# Mutating a nanobody against ribosome hibernation promoting factor

The target is ribosome hibernation promoting factor from Thermodesulfobacteriota: MMDFNFTFKGLDTSEAIKQYAEKKISKFEKYFEGPVNVQIVFRREKFREIVEIILKGDGEVLVAKEETSDIYEAIDLAYETLEKQVKKLKEKRKEFRKGKTVEISEEASSPNYEIKKIEVNHLSTTEAIKWLQKNHKESFLIFYNTDYDKLCVAYIKDDKPVVLVPEFA

The starting nanobody, numbered sequentially like the target: QVQLQESGGGLVQPGGSLRLSCAASGSTSSIHHMGWYRQVPGKERELVATISIHDLTGFADSARGRFTISRGNAKNTVYLQMNNLKPEDTAVYYCWSATSTTKPVETWGQGTQVTVSS

Computed backbone of the complex, before any changes:
């Protein structure tokens, strides 16, 4: 069900560490419908214990990278980071199914991509730019632009806001 | 706060063995990592081996397979067993420790000379 691959850099392999990480990460298996590939890299640099975990399953890639002075603490933090991502994925699937009109063709997700439905706010160009600048974590914003009466996309490139106003060819 | 005292260095023939010891004293309950670095004059200190409070070890490639690091029963003493010594292992060997805190504090011993010569 889950396929684990471990890599140790700067420290010797340890069955205890493998088993601890495997036991913790295996708790995520129930959130995936298909097979899950798990890659775990343990790295030591002086007193820094670094753990990077990559989960790949159901067309999703989830990543956690944590650094502490205690490798068990790093694993615990990585688990918490992944848990947040998995719970968000579960909530998205729940809302997606709930909001569907029960269209079978939705199938939705092919193995290589995900289809998401979003709600779009009505904003002026200025309002969209202000929102995007205030919410630095967002890569882009899709909004109904009241200045152009059409859907637009806003994003920031090289600290400059850009607004795309689509035109039909 | 933490003091490190090394012992066990000396002169040995190629192919020989030495066991270095390092005893930590002071605020030892905060120590999370201990280990050994070595330094040849004119070069930077380089890692030899480390061990955590969980007994997880790590080795530089030059030491792997020939050196063993272990912890004493009291957990505040570490040993470096060096086997099959080569002339290039000649260096000052420093015990090292680091605490487990938001801002780790490193401590170094004064060093013990290891000389591998015919």

All structures and binding effects described here come from computation, not measurement.

## Round 1: serine 52 to proline

With proline at binder position 52, predicted association is strongly disfavored relative to the reference, the best design so far (here, the starting nanobody). Ser52, in CDR2, only grazes the target's Arg44 and Glu49, and the mutant cannot be placed reliably. Proline restricts the backbone and may distort the loop, so serine stays.

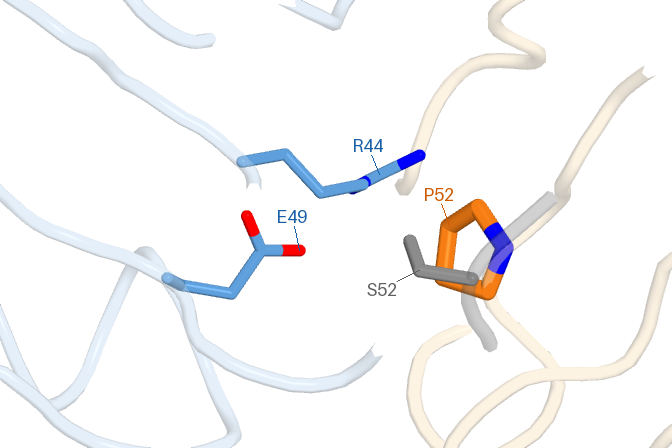
Serine 52 to proline, overlaid on the reference pose near target Arg44 and Glu49, with the old side chain gray, the new orange and target residues blue. Only one of the repeated predictions is pictured each time, with dashes for its possible hydrogen bonds; the text goes by what most predictions agree on, which may be fewer bonds.

## Round 2: threonine 50 to glutamine, serine 52 to arginine, glycine 58 to asparagine, proline 104 to isoleucine

The binder bearing these mutations is predicted to fall far short of the reference. Beforehand, Thr50 hydrogen-bonds to target Arg44 and Pro104 rests on target Phe47, while Ser52 and Gly58 make little contact. The mutant has no trustworthy pose and is dropped, with no single mutation identifiable as the cause.

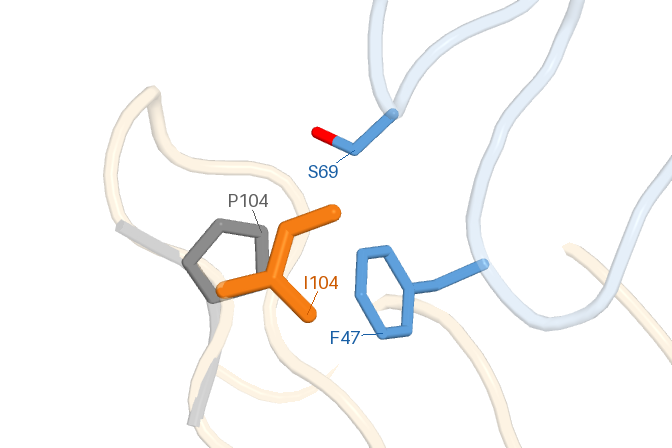
Proline 104 to isoleucine, overlaid on the reference pose near target Phe47 and Ser69.

## Round 3: threonine 50 to histidine

Once histidine is introduced, the modelled interaction is severely undermined. Thr50's small hydroxyl side chain bonds to target Arg44, whereas the mutant finds no dependable placement. The ring may be too bulky here, and threonine is kept.

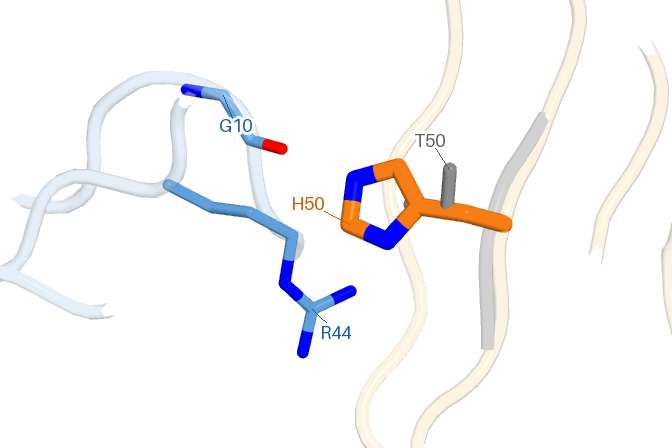
Threonine 50 to histidine, overlaid on the reference pose near target Gly10 and Arg44.

## Round 4: proline 104 to tyrosine

The computed verdict on this CDR3 mutation is a large loss. Tyrosine lies against target Phe47, as proline does. The binder's His32 loses its packing against target Asp70, but other contacts form, so the contacts do not clearly explain the result. Proline stays.

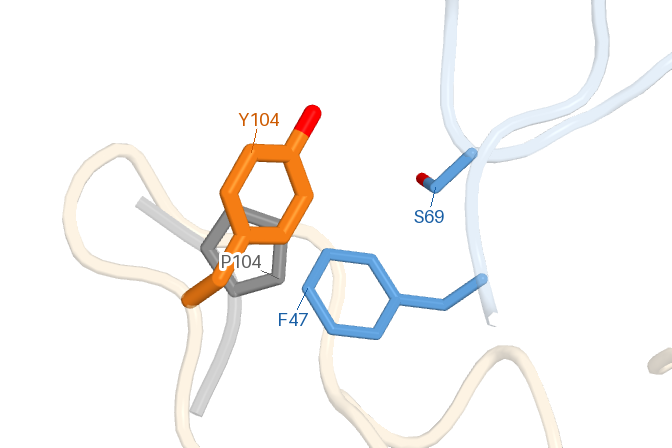
Proline 104 to tyrosine, beside target Phe47 and Ser69.

## Round 5: threonine 50 to aspartate, phenylalanine 59 to asparagine

Predicted affinity after this pair stands above that of the reference. Asp50 turns the hydrogen bond with the target's positively charged Arg44 into a salt bridge. Asn59 hydrogen-bonds to target Asp12, where phenylalanine only packs. Either change may help, and both enter the new reference.

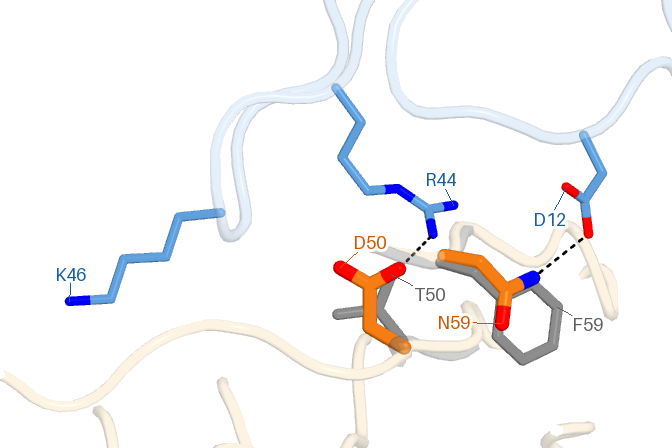
Threonine 50 to aspartate and phenylalanine 59 to asparagine, with target Asp12, Arg44 and Lys46.

## Round 6: aspartate 50 to glutamine

As I read the prediction, glutamine here is a large loss for binding. Gln50 touches target Arg44 and bonds to the backbone of target Lys46, but the salt bridge disappears, as does the bond from binder His33 to target Glu49. Because neutral threonine is tolerated, length may matter as well as charge. Aspartate is retained.

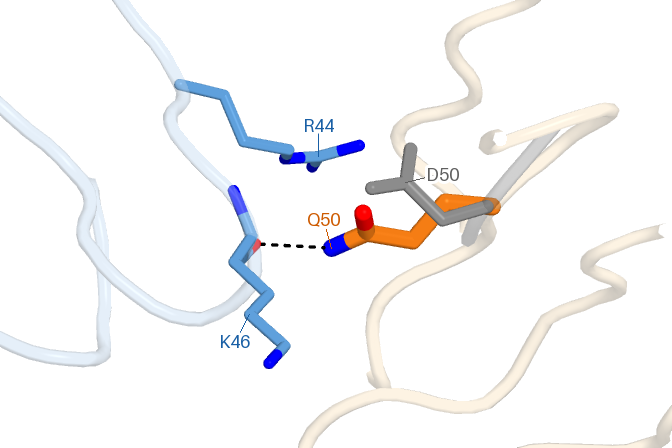
Aspartate 50 to glutamine, beside target Arg44 and Lys46.

## Round 7: asparagine 59 to tyrosine, alanine 98 to proline

For the binder carrying this pair, computed association is heavily disfavored. In the reference, Asn59 bonds to target Asp12 and Ala98 sits against target Phe47. No credible complex emerges for the mutant. Proline might strain CDR3, but tyrosine could also be responsible, and both are discarded.

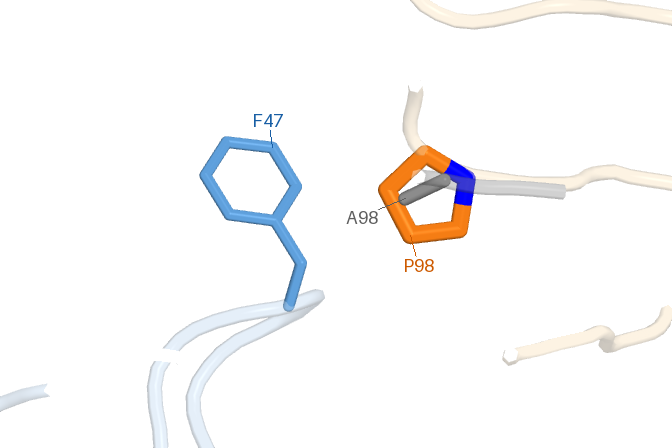
Alanine 98 to proline, overlaid on the reference pose near target Phe47.

## Round 8: leucine 56 to tryptophan

The binder bearing tryptophan is predicted to outperform the reference. Leu56 packs against target Ile71 and bonds through its backbone to target Arg44. Trp56 keeps both contacts, reaches the target's Phe8, Leu11, Ile17, Phe42 and Glu49, and hydrogen-bonds to the backbone of target Asp12.

The broad indole ring appears to fill a mostly hydrophobic pocket that leucine leaves partly empty. Nearby, binder Asn59 trades its bond to target Asp12 for a backbone pairing with target Gly10. This design becomes the reference.

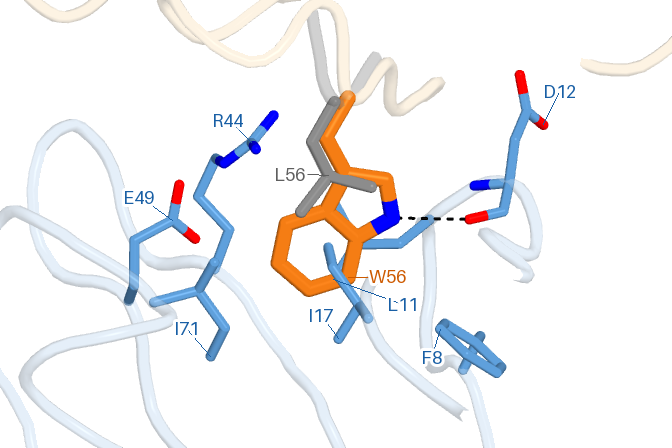
Leucine 56 to tryptophan, among target Phe8, Leu11, Asp12, Ile17, Arg44, Glu49 and Ile71.

## Round 9: alanine 98 to phenylalanine

Once phenylalanine is in place, the predicted interaction is greatly weakened. Ala98 meets target Phe47 with just a methyl group for a side chain, and the mutant yields no reliable pose. There is probably too little room for a ring, so alanine stays.

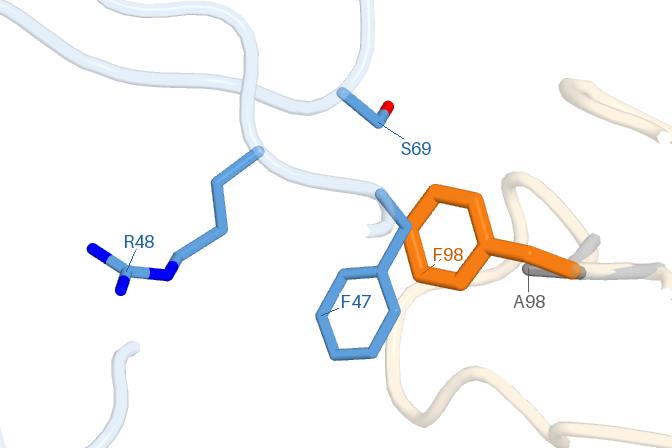
Alanine 98 to phenylalanine, overlaid on the reference pose near target Phe47, Arg48 and Ser69.

## Round 10: aspartate 50 to threonine, serine 52 to aspartate, threonine 57 to valine, asparagine 59 to phenylalanine

Computed affinity after these mutations rises above that of the reference. The salt bridge to target Arg44 moves from position 50 to Asp52, despite the like charge of target Glu49 nearby. The restored Thr50 hydrogen-bonds to the same arginine through side chain and backbone.

Val57 keeps the backbone pairing with target Asp12 and replaces threonine's side-chain bond with packing. Phe59 keeps the backbone pairing with target Gly10 and lays its ring along the target's Gly10, Leu11 and Asp12. Fuller engagement of the arginine and the added packing may both contribute. The whole set passes into the new reference.

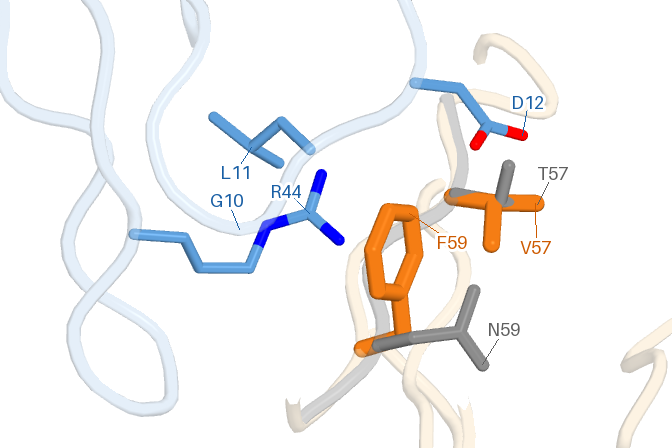
Threonine 57 to valine and asparagine 59 to phenylalanine, with target Gly10, Leu11, Asp12 and Arg44.

## Round 11: phenylalanine 59 to tyrosine, tryptophan 96 to serine

The modelled verdict on this pair is a heavy loss. Trp96 covers the target's Lys46 and Phe47, a surface that serine is probably too small to span. Tyrosine adds a hydroxyl to the ring lying along target residues 10 to 12. The mutant's placement is uncertain, and neither mutation is kept.

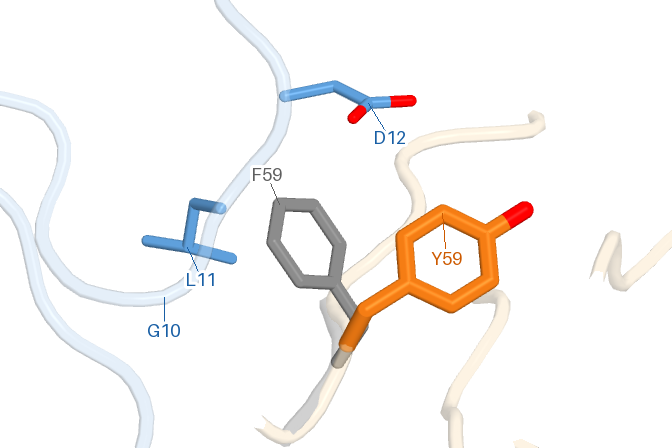
Phenylalanine 59 to tyrosine, overlaid on the reference pose near target Gly10, Leu11 and Asp12.

## Round 12: histidine 33 to methionine, valine 57 to tyrosine, glycine 58 to serine, proline 104 to leucine

I read this set as a major predicted loss for binding. His33 lies against the target's Arg44, Phe47 and Glu49, giving the glutamate a hydrogen bond that methionine's side chain cannot supply. The other mutations add bulk near target Gly10, Asp12 and Phe47. Without a convincing pose the cause stays open, and the reference stands.

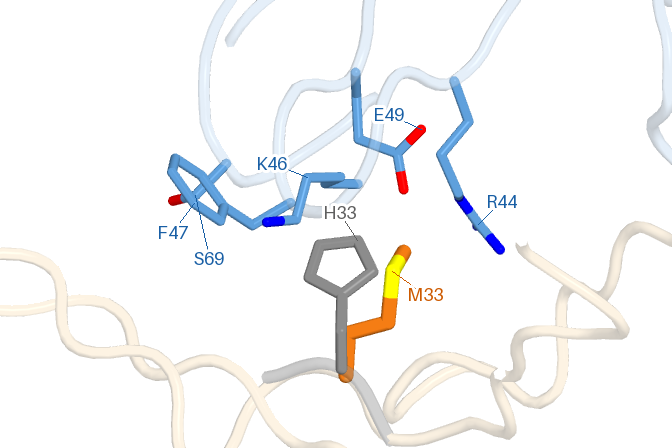
Histidine 33 to methionine, overlaid on the reference pose near target Arg44, Lys46, Phe47, Glu49 and Ser69.

## Round 13: valine 57 to tyrosine, glycine 58 to lysine, phenylalanine 59 to leucine, glutamate 106 to histidine

With these mutations, association is expected to be far less favorable than for the reference. Binder residues 57 to 59 follow the target loop from Gly10 to Asp12, and Glu106 forms a salt bridge with target Lys46. Disturbing either region could be costly, but the mutant gives no dependable structure to check and is set aside.

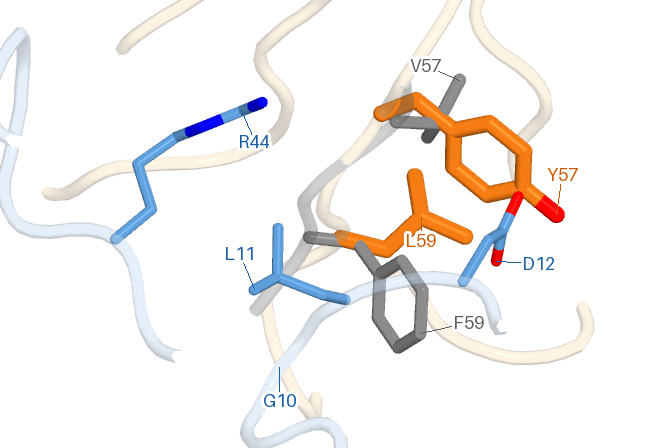
Valine 57 to tyrosine and phenylalanine 59 to leucine, overlaid on the reference pose near target Gly10, Leu11, Asp12 and Arg44.

## Round 14: glycine 58 to lysine, phenylalanine 59 to tyrosine

The binder bearing this pair greatly underperforms the reference in the prediction. Gly58 only brushes the target's Gly10, Leu11 and Arg44, and lysine would bring bulk and positive charge near that arginine. Like the earlier Tyr59 variants, this one cannot be positioned with confidence, though tyrosine is never tested alone. Both mutations are dropped.

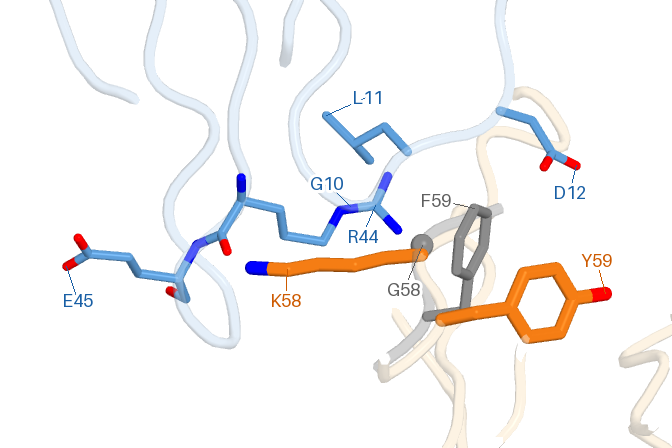
Phenylalanine 59 to tyrosine and glycine 58 to lysine, overlaid on the reference pose near target Gly10, Leu11, Asp12, Arg44 and Glu45.

## Round 15: histidine 32 to phenylalanine, phenylalanine 59 to valine

Once these mutations are made, the computed interaction is sharply undermined. Phe32 still touches the target's Ser69 and Asp70 but lacks histidine's hydrogen bonds to them. Val59 holds the backbone pairing with target Gly10 while losing the ring's packing, and binder His33 loses its bond to target Glu49. Any of these losses may matter, and the reference is unchanged.

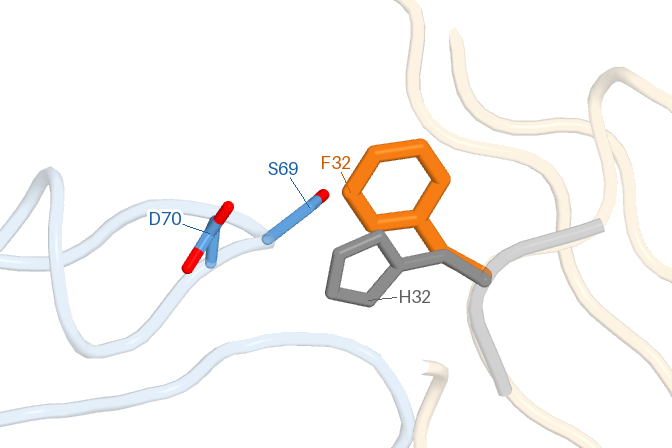
Histidine 32 to phenylalanine, beside target Ser69 and Asp70.

## Round 16: glycine 58 to tyrosine, phenylalanine 59 to threonine

Predicted affinity after this pair stands far below that of the reference. Tyr58 gains packing against the target's Gly10 and Leu11, but Thr59 retains only the backbone pairing with Gly10. A ring at position 58 apparently does not substitute for one at 59 in this design, and the pair is rejected.

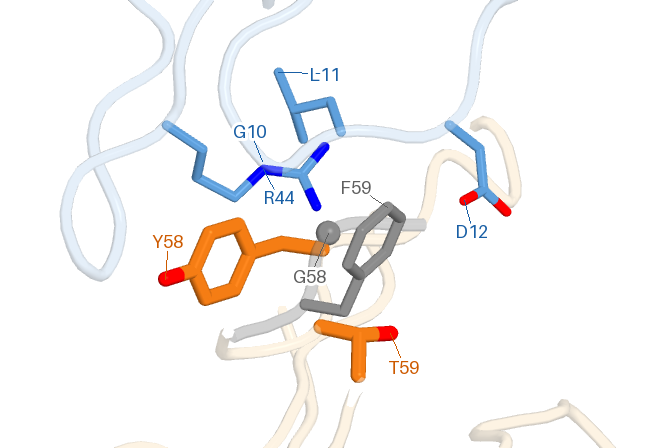
Phenylalanine 59 to threonine and glycine 58 to tyrosine, with target Gly10, Leu11, Asp12 and Arg44.

## The resulting design

The best design overall comes from round 10: QVQLQESGGGLVQPGGSLRLSCAASGSTSSIHHMGWYRQVPGKERELVATIDIHDWVGFADSARGRFTISRGNAKNTVYLQMNNLKPEDTAVYYCWSATSTTKPVETWGQGTQVTVSS

It is predicted to bind far better than the starting nanobody, with a confidently modelled interface. Its net mutations all lie in CDR2: serine 52 to aspartate, leucine 56 to tryptophan and threonine 57 to valine.

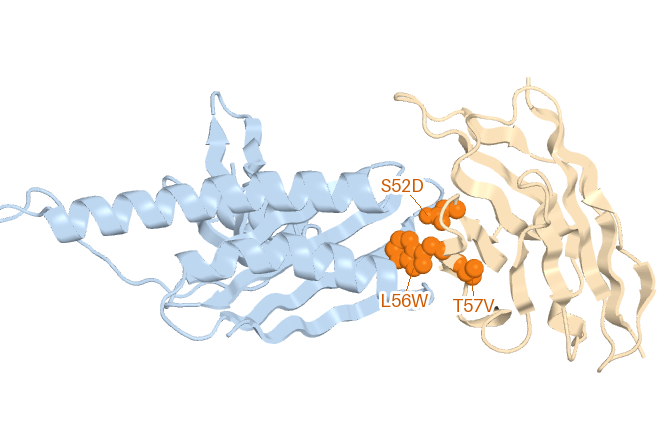
The whole final complex, with the target pale blue, the binder pale orange and side chains that differ from the start as orange spheres.

## What this target wants from a binder

The predictions favor tryptophan at binder position 56, in the target's hydrophobic pocket, and this is the only gain traced to a single mutation. Around target Arg44, they favor short polar side chains at 50 and 52, one of them acidic. Along the target loop from Gly10 to Asp12, the best design combines backbone pairing with packing from Val57 and Phe59, keeping glycine between them.

The binder's His32, His33 and His54 supply hydrogen bonds across the target's Glu49, Ser69 and Asp70. In CDR3, Trp96, Ala98, Pro104 and Glu106 surround target Phe47, and the glutamate pairs with target Lys46.

The predictions argue against histidine or glutamine at 50, proline at 52, phenylalanine at 98 and tyrosine at 104. Replacing Gly58 or placing tyrosine at 57 or 59 also looks unfavorable, although that evidence comes only from combined mutations.